Researcher: The target is prefoldin subunit alpha from Picrophilus torridus: MAGNNISGEELIEQANYMKSLIDSLNSRIASLSATLSEANQTLSFLKDNESDNSKQLRIMIGSGIYADATIKKDKFIVPVGSGVFIEEERERTIKRLSENLKDLNDSINRLNQQKKELENNYNMLLMQIQELDNNVRQS

The starting nanobody, numbered sequentially along its chain, is: EVQLVESGGGLVQAGGSLGLSCSASGLTLILLFMGWYRQAPGKQREFVARITLTMSTKYADTVKGRFTISRDNAKNTVYLQMNSLKPEDTAVYYCSSINVPLVQYWGQGTLVTVSS

Modeller: All structures and binding effects here are predictions from computed interfaces, not measurements.

Researcher: Would I30F+L32S+L102Y make a stronger or a weaker candidate for binding?

Modeller: Weaker, by the prediction. In the starting binder's CDR1, Ile30 rests against target Met18 and Leu118, and Leu32 against target Gln14 and Leu125. In CDR3, Leu102 meets target Leu11 and Gln128. The variant cannot be placed reliably, so its contacts are unknown. Disturbed hydrophobic packing is plausible, but no single mutation can take the blame.

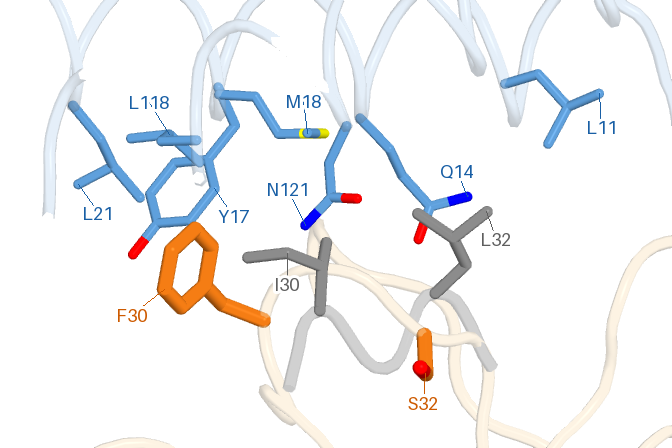
I30F and L32S are overlaid on the baseline pose, with old side chains gray, new ones orange and target residues, including Gln14, Met18 and Leu118, blue. These views use one predicted model apiece and draw its polar contacts as dashes; the description keeps to bonds found in a majority of the models.

Researcher: Is it correct to say that L32G alone outperforms the baseline?

Modeller: No, it is predicted to underperform by a wide margin. Glycine removes the side chain that lay against target Gln14 and Leu125, and no dependable pose remains. The leucine probably fills space between those helical residues, and glycine may also loosen CDR1.

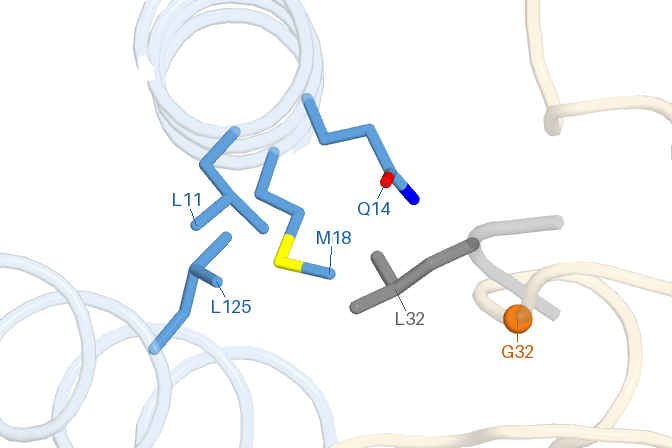
L32G is shown with target Leu11, Gln14, Met18 and Leu125.

Researcher: Is V103T expected to increase affinity?

Modeller: No, essentially no change is expected. Neither valine nor the similarly shaped threonine keeps in touch with the target from this CDR3 position. Nearby, binder Val100 gains target Leu125 while binder Pro101 loses target Met124, apparently an even trade. The baseline stays.

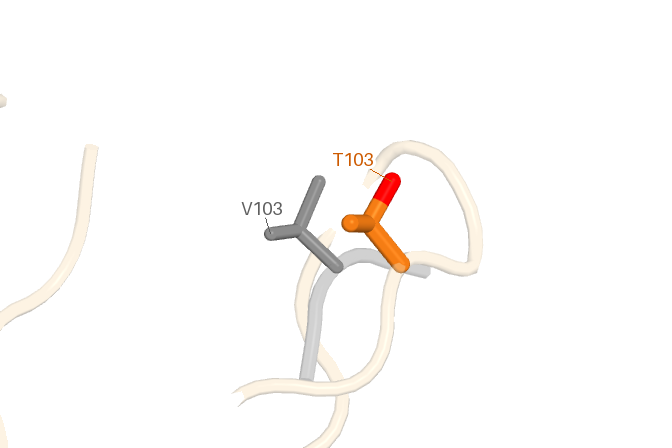
V103T is shown with no target residue close enough to draw.

Researcher: Describe the change in predicted affinity from L102F.

Modeller: It holds steady, so leucine stays. Phenylalanine keeps the contact with target Gln128 but gives up Leu11. Elsewhere, binder Phe47 reaches target Gly3, and binder Thr52 and Thr54 form hydrogen bonds to target Gln14 as binder Leu53 stops packing there. Another large hydrophobic side chain seems tolerable at 102.

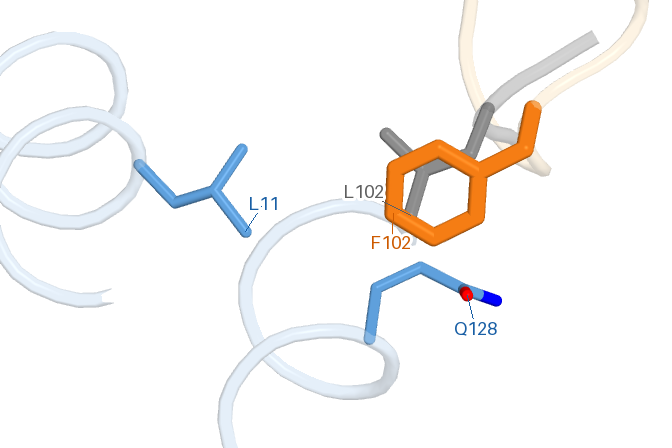
L102F is shown with target Leu11 and Gln128.

Researcher: True or false: M34I changes binding very little.

Modeller: True, as modelled, and it is not kept. Neither side chain at this CDR1 position has a lasting target contact. Around target Gln14, binder Phe33 gains packing, binder Thr54 gains hydrogen bonds and binder Leu53 loses packing, with no evident net benefit.

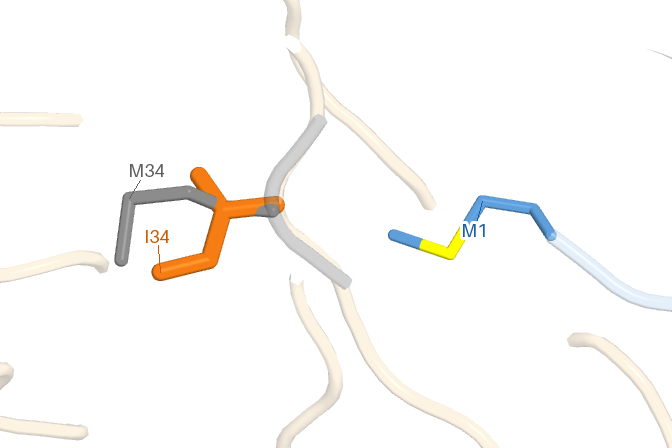
M34I is shown with target Met1.

Researcher: Is S56R something I'd regret ordering, binding-wise?

Modeller: No, predicted binding improves. Ser56 in CDR2 has no regular partner on the target, whereas arginine lies along target Glu10 and forms a salt bridge with Glu13. Its length and positive charge appear to suit this acidic stretch of helix. S56R joins the baseline.

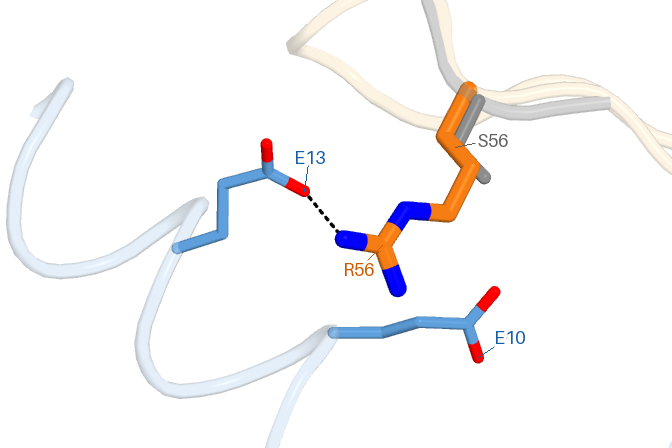
S56R is shown with target Glu10 and Glu13.

Researcher: Would adding R50N give a stronger or a weaker candidate?

Modeller: Weaker, the prediction suggests. Arg50 in CDR2 makes a salt bridge with target Glu10 and a hydrogen bond to the backbone of target Asn5. The shorter, neutral asparagine keeps neither, and binder Ile30, Phe33 and Phe47 also lose some packing. Binder Lys58 picks up a salt bridge to target Glu10, but that apparently does not compensate. Arg50 stays.

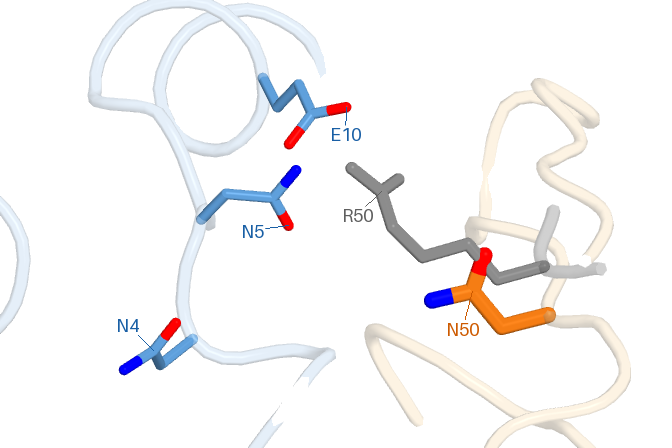
R50N is shown with target Asn4, Asn5 and Glu10.

Researcher: Is it correct to say that L102R outperforms the baseline?

Modeller: No, it is predicted to underperform. Leucine sits against target Leu11 and Gln128, while arginine only grazes Gln128. Binder Leu32 also loses target Leu125, and binder Phe33 loses target Glu10 and Leu11, despite new hydrogen bonds from CDR2 to target Gln14. Since phenylalanine at 102 gives up target Leu11 harmlessly, the likelier problem is a charge unsettling this hydrophobic area.

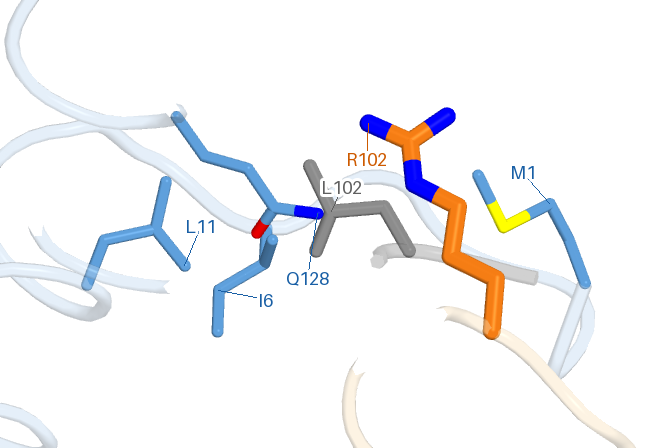
L102R is shown with target Met1, Ile6, Leu11 and Gln128.

Researcher: Is L32E+F33Y+I98K expected to increase affinity?

Modeller: No, a large decrease is expected. In the baseline, binder Leu32 meets target Gln14 and Leu125, binder Phe33 covers target Ile6, Glu10 and Leu11, and Ile98 in CDR3 also touches target Ile6. The variant has no trustworthy pose. Burying charged or more polar groups in this largely greasy patch is probably costly, though their separate effects are unknown.

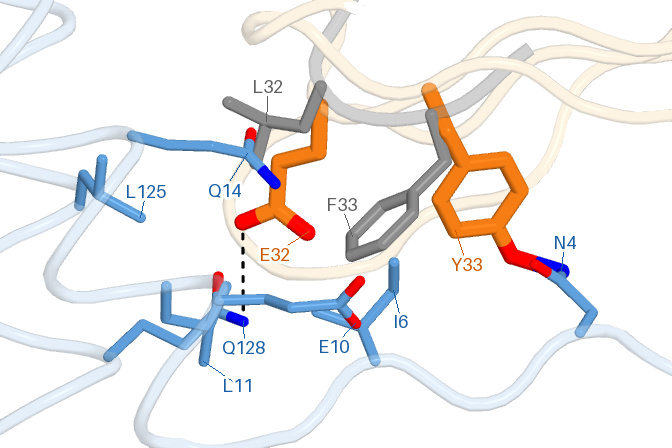
F33Y and L32E are shown with target residues including Ile6, Glu10, Leu11, Gln14 and Leu125.

Researcher: Describe the change in predicted affinity from I30L+L32S+V100W.

Modeller: It falls sharply. Beforehand, binder Ile30 contacts target Met18 and Asn121, binder Leu32 spans target Gln14 and Leu125, and Val100 in CDR3 meets target Met124. Afterwards, the binder's placement is too uncertain to read. Losing its Leu32 is a reasonable suspect given L32G, but the other mutations may contribute.

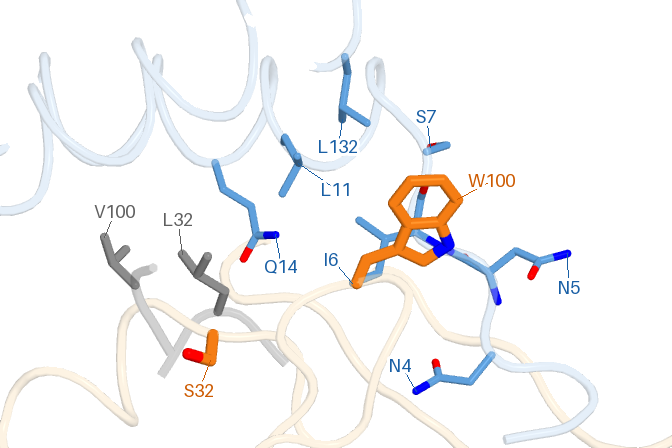
V100W and L32S are overlaid on the baseline pose, with target residues including Ile6, Leu11, Gln14 and Leu132.

Researcher: True or false: L53F changes binding very little.

Modeller: False; computed binding deteriorates greatly. Leu53 in CDR2 nestles against target Gln14 and Tyr17, with a backbone hydrogen bond to Gln14. Phenylalanine yields no convincing pose. It is hydrophobic too, so I infer a problem of shape: the rigid ring may not fit where leucine does. The baseline still carries only S56R.

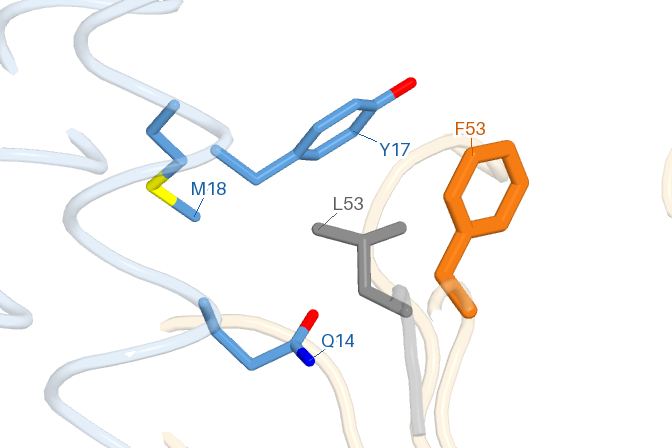
L53F is shown with target Gln14, Tyr17 and Met18.

Researcher: Would I regret ordering L31P+T52S+T54S?

Modeller: No, predicted binding improves, and all three enter the baseline. In CDR2, Thr52 merely leans on target Gln14, whereas Ser52 hydrogen-bonds to it. Binder Thr54 hydrogen-bonds to target Glu13 and touches Glu13, Gln14 and Tyr17. Its serine replacement keeps target Tyr17 and bonds to Gln14 through both backbone and side chain. Binder Leu53 gains target Met18, although binder Ile30 loses target Asn121 and binder Phe33 loses target Glu10 and Leu11.

Smaller hydroxyl side chains may let CDR2 settle more comfortably. However, similar hydrogen bonds appear in earlier trials without a gain, and binder position 31, though lacking consistent contacts as leucine or proline, could shape CDR1. The credit belongs to the set.

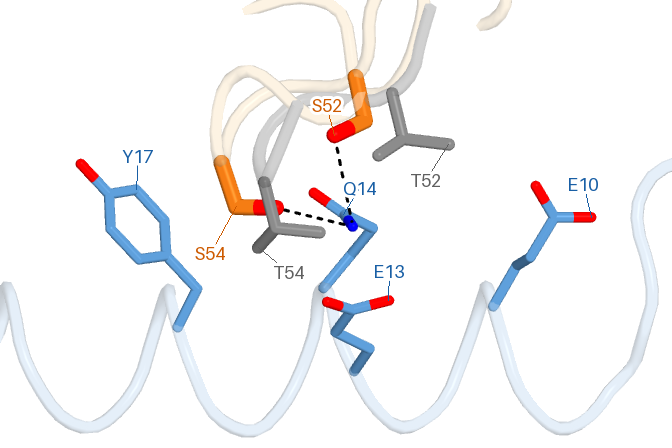
T54S and T52S are shown with target Glu10, Glu13, Gln14 and Tyr17.

Researcher: On this baseline, would V103T be a stronger or a weaker candidate?

Modeller: Neither; it is predicted to be about equivalent and is not kept. Both side chains again lack a persistent target contact. Binder Arg50 loses its hydrogen bond to the backbone of target Asn5 at no apparent cost.

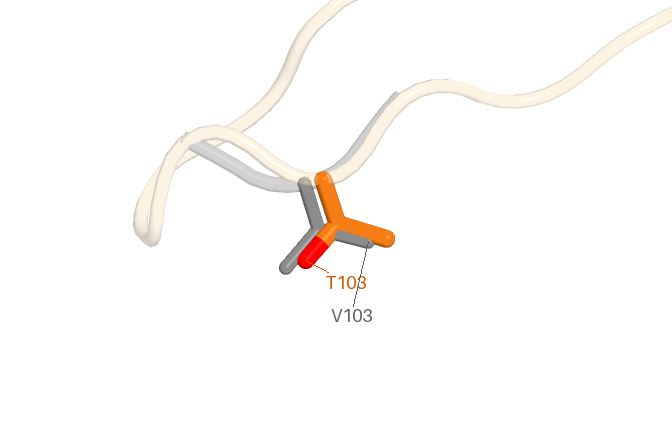
V103T is shown with no target residue within drawing range.

Researcher: Is it correct to say that F33M outperforms the baseline?

Modeller: No, it underperforms in the prediction. Binder Phe33 here touches target Ile6 and Gln14, while methionine retains only Ile6. Binder Arg50 also loses its hydrogen bond to the backbone of target Asn4. A broad ring probably fills this space better than a slender, flexible chain, so phenylalanine stays.

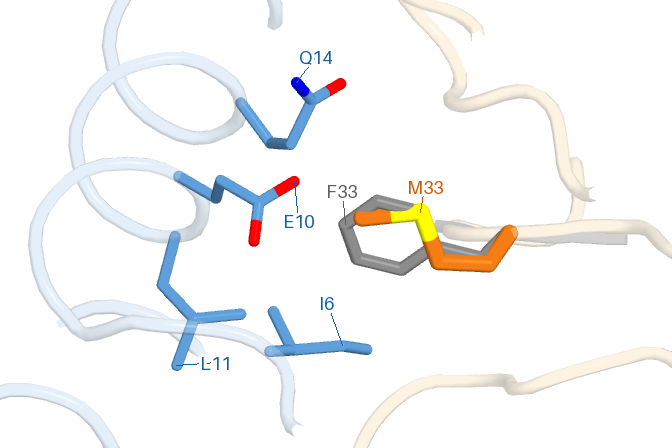
F33M is shown with target Ile6, Glu10, Leu11 and Gln14.

Researcher: Is P101L expected to increase affinity?

Modeller: Yes, an increase is expected, and the mutation is kept. Pro101 in CDR3 touches target Gln128, while leucine reaches both Met124 and Gln128, a helical turn apart. Binder Ile30 gains packing and a backbone hydrogen bond with target Asn121, and binder Val100 gains target Met18. The longer hydrophobic side chain likely covers more helix, and removing proline may let the loop adjust.

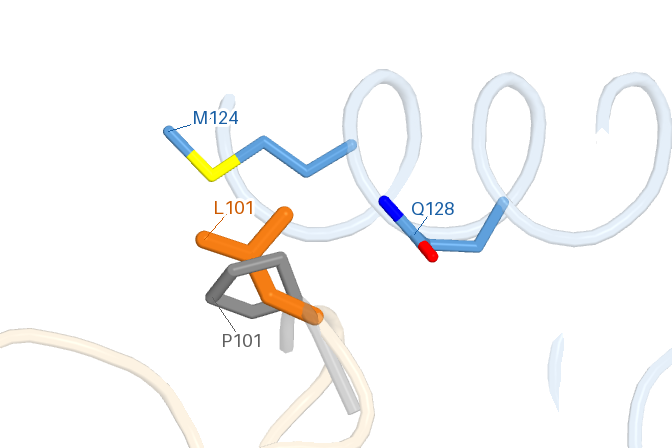
P101L is shown with target Met124 and Gln128.

Researcher: Which design is best overall?

Modeller: The one carrying L31P+T52S+T54S+S56R+P101L. It is predicted to bind far better than the start, with moderate confidence in its interface. Its sequence is: EVQLVESGGGLVQAGGSLGLSCSASGLTLIPLFMGWYRQAPGKQREFVARISLSMRTKYADTVKGRFTISRDNAKNTVYLQMNSLKPEDTAVYYCSSINVLLVQYWGQGTLVTVSS

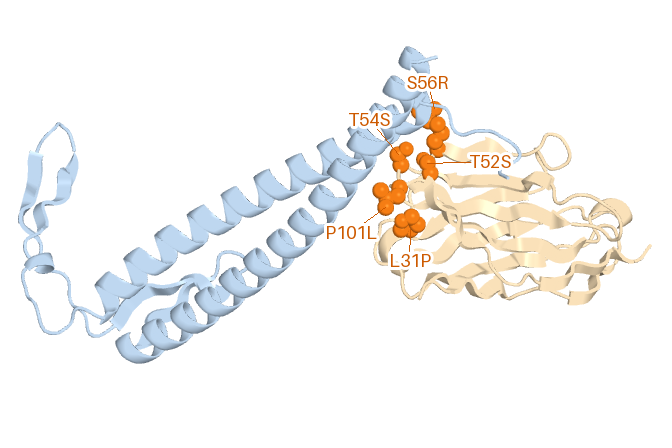
The final complex is shown with the target pale blue, the binder pale orange and side chains that differ from the start as orange spheres.

Researcher: What does this target want from a binder?

Modeller: The predictions favor well-fitted hydrophobic side chains. Binder Leu32 serves target Gln14 and Leu125, binder Phe33 serves target Ile6 and Leu11, and binder Leu53 serves target Tyr17 and Met18. In CDR3, Val100, Leu101 and Leu102 together cover the target helix from Asn121 to Gln128, with phenylalanine tolerated at 102.

They also favor long, positive side chains at binder positions 50 and 56, where arginines pair with target Glu10 and Glu13. Serines at binder positions 52 and 54 offer hydrogen bonds to target Gln14, though their benefit is supported only together with binder Pro31.

In the binder, they argue against stripping away the Leu32 side chain, enlarging Leu53 to phenylalanine, trading Phe33 for methionine, shortening Arg50 to asparagine or putting charge into the hydrophobic patch. Conservative changes at binder positions 34 and 103, which have no direct hold on the target, are expected to offer little.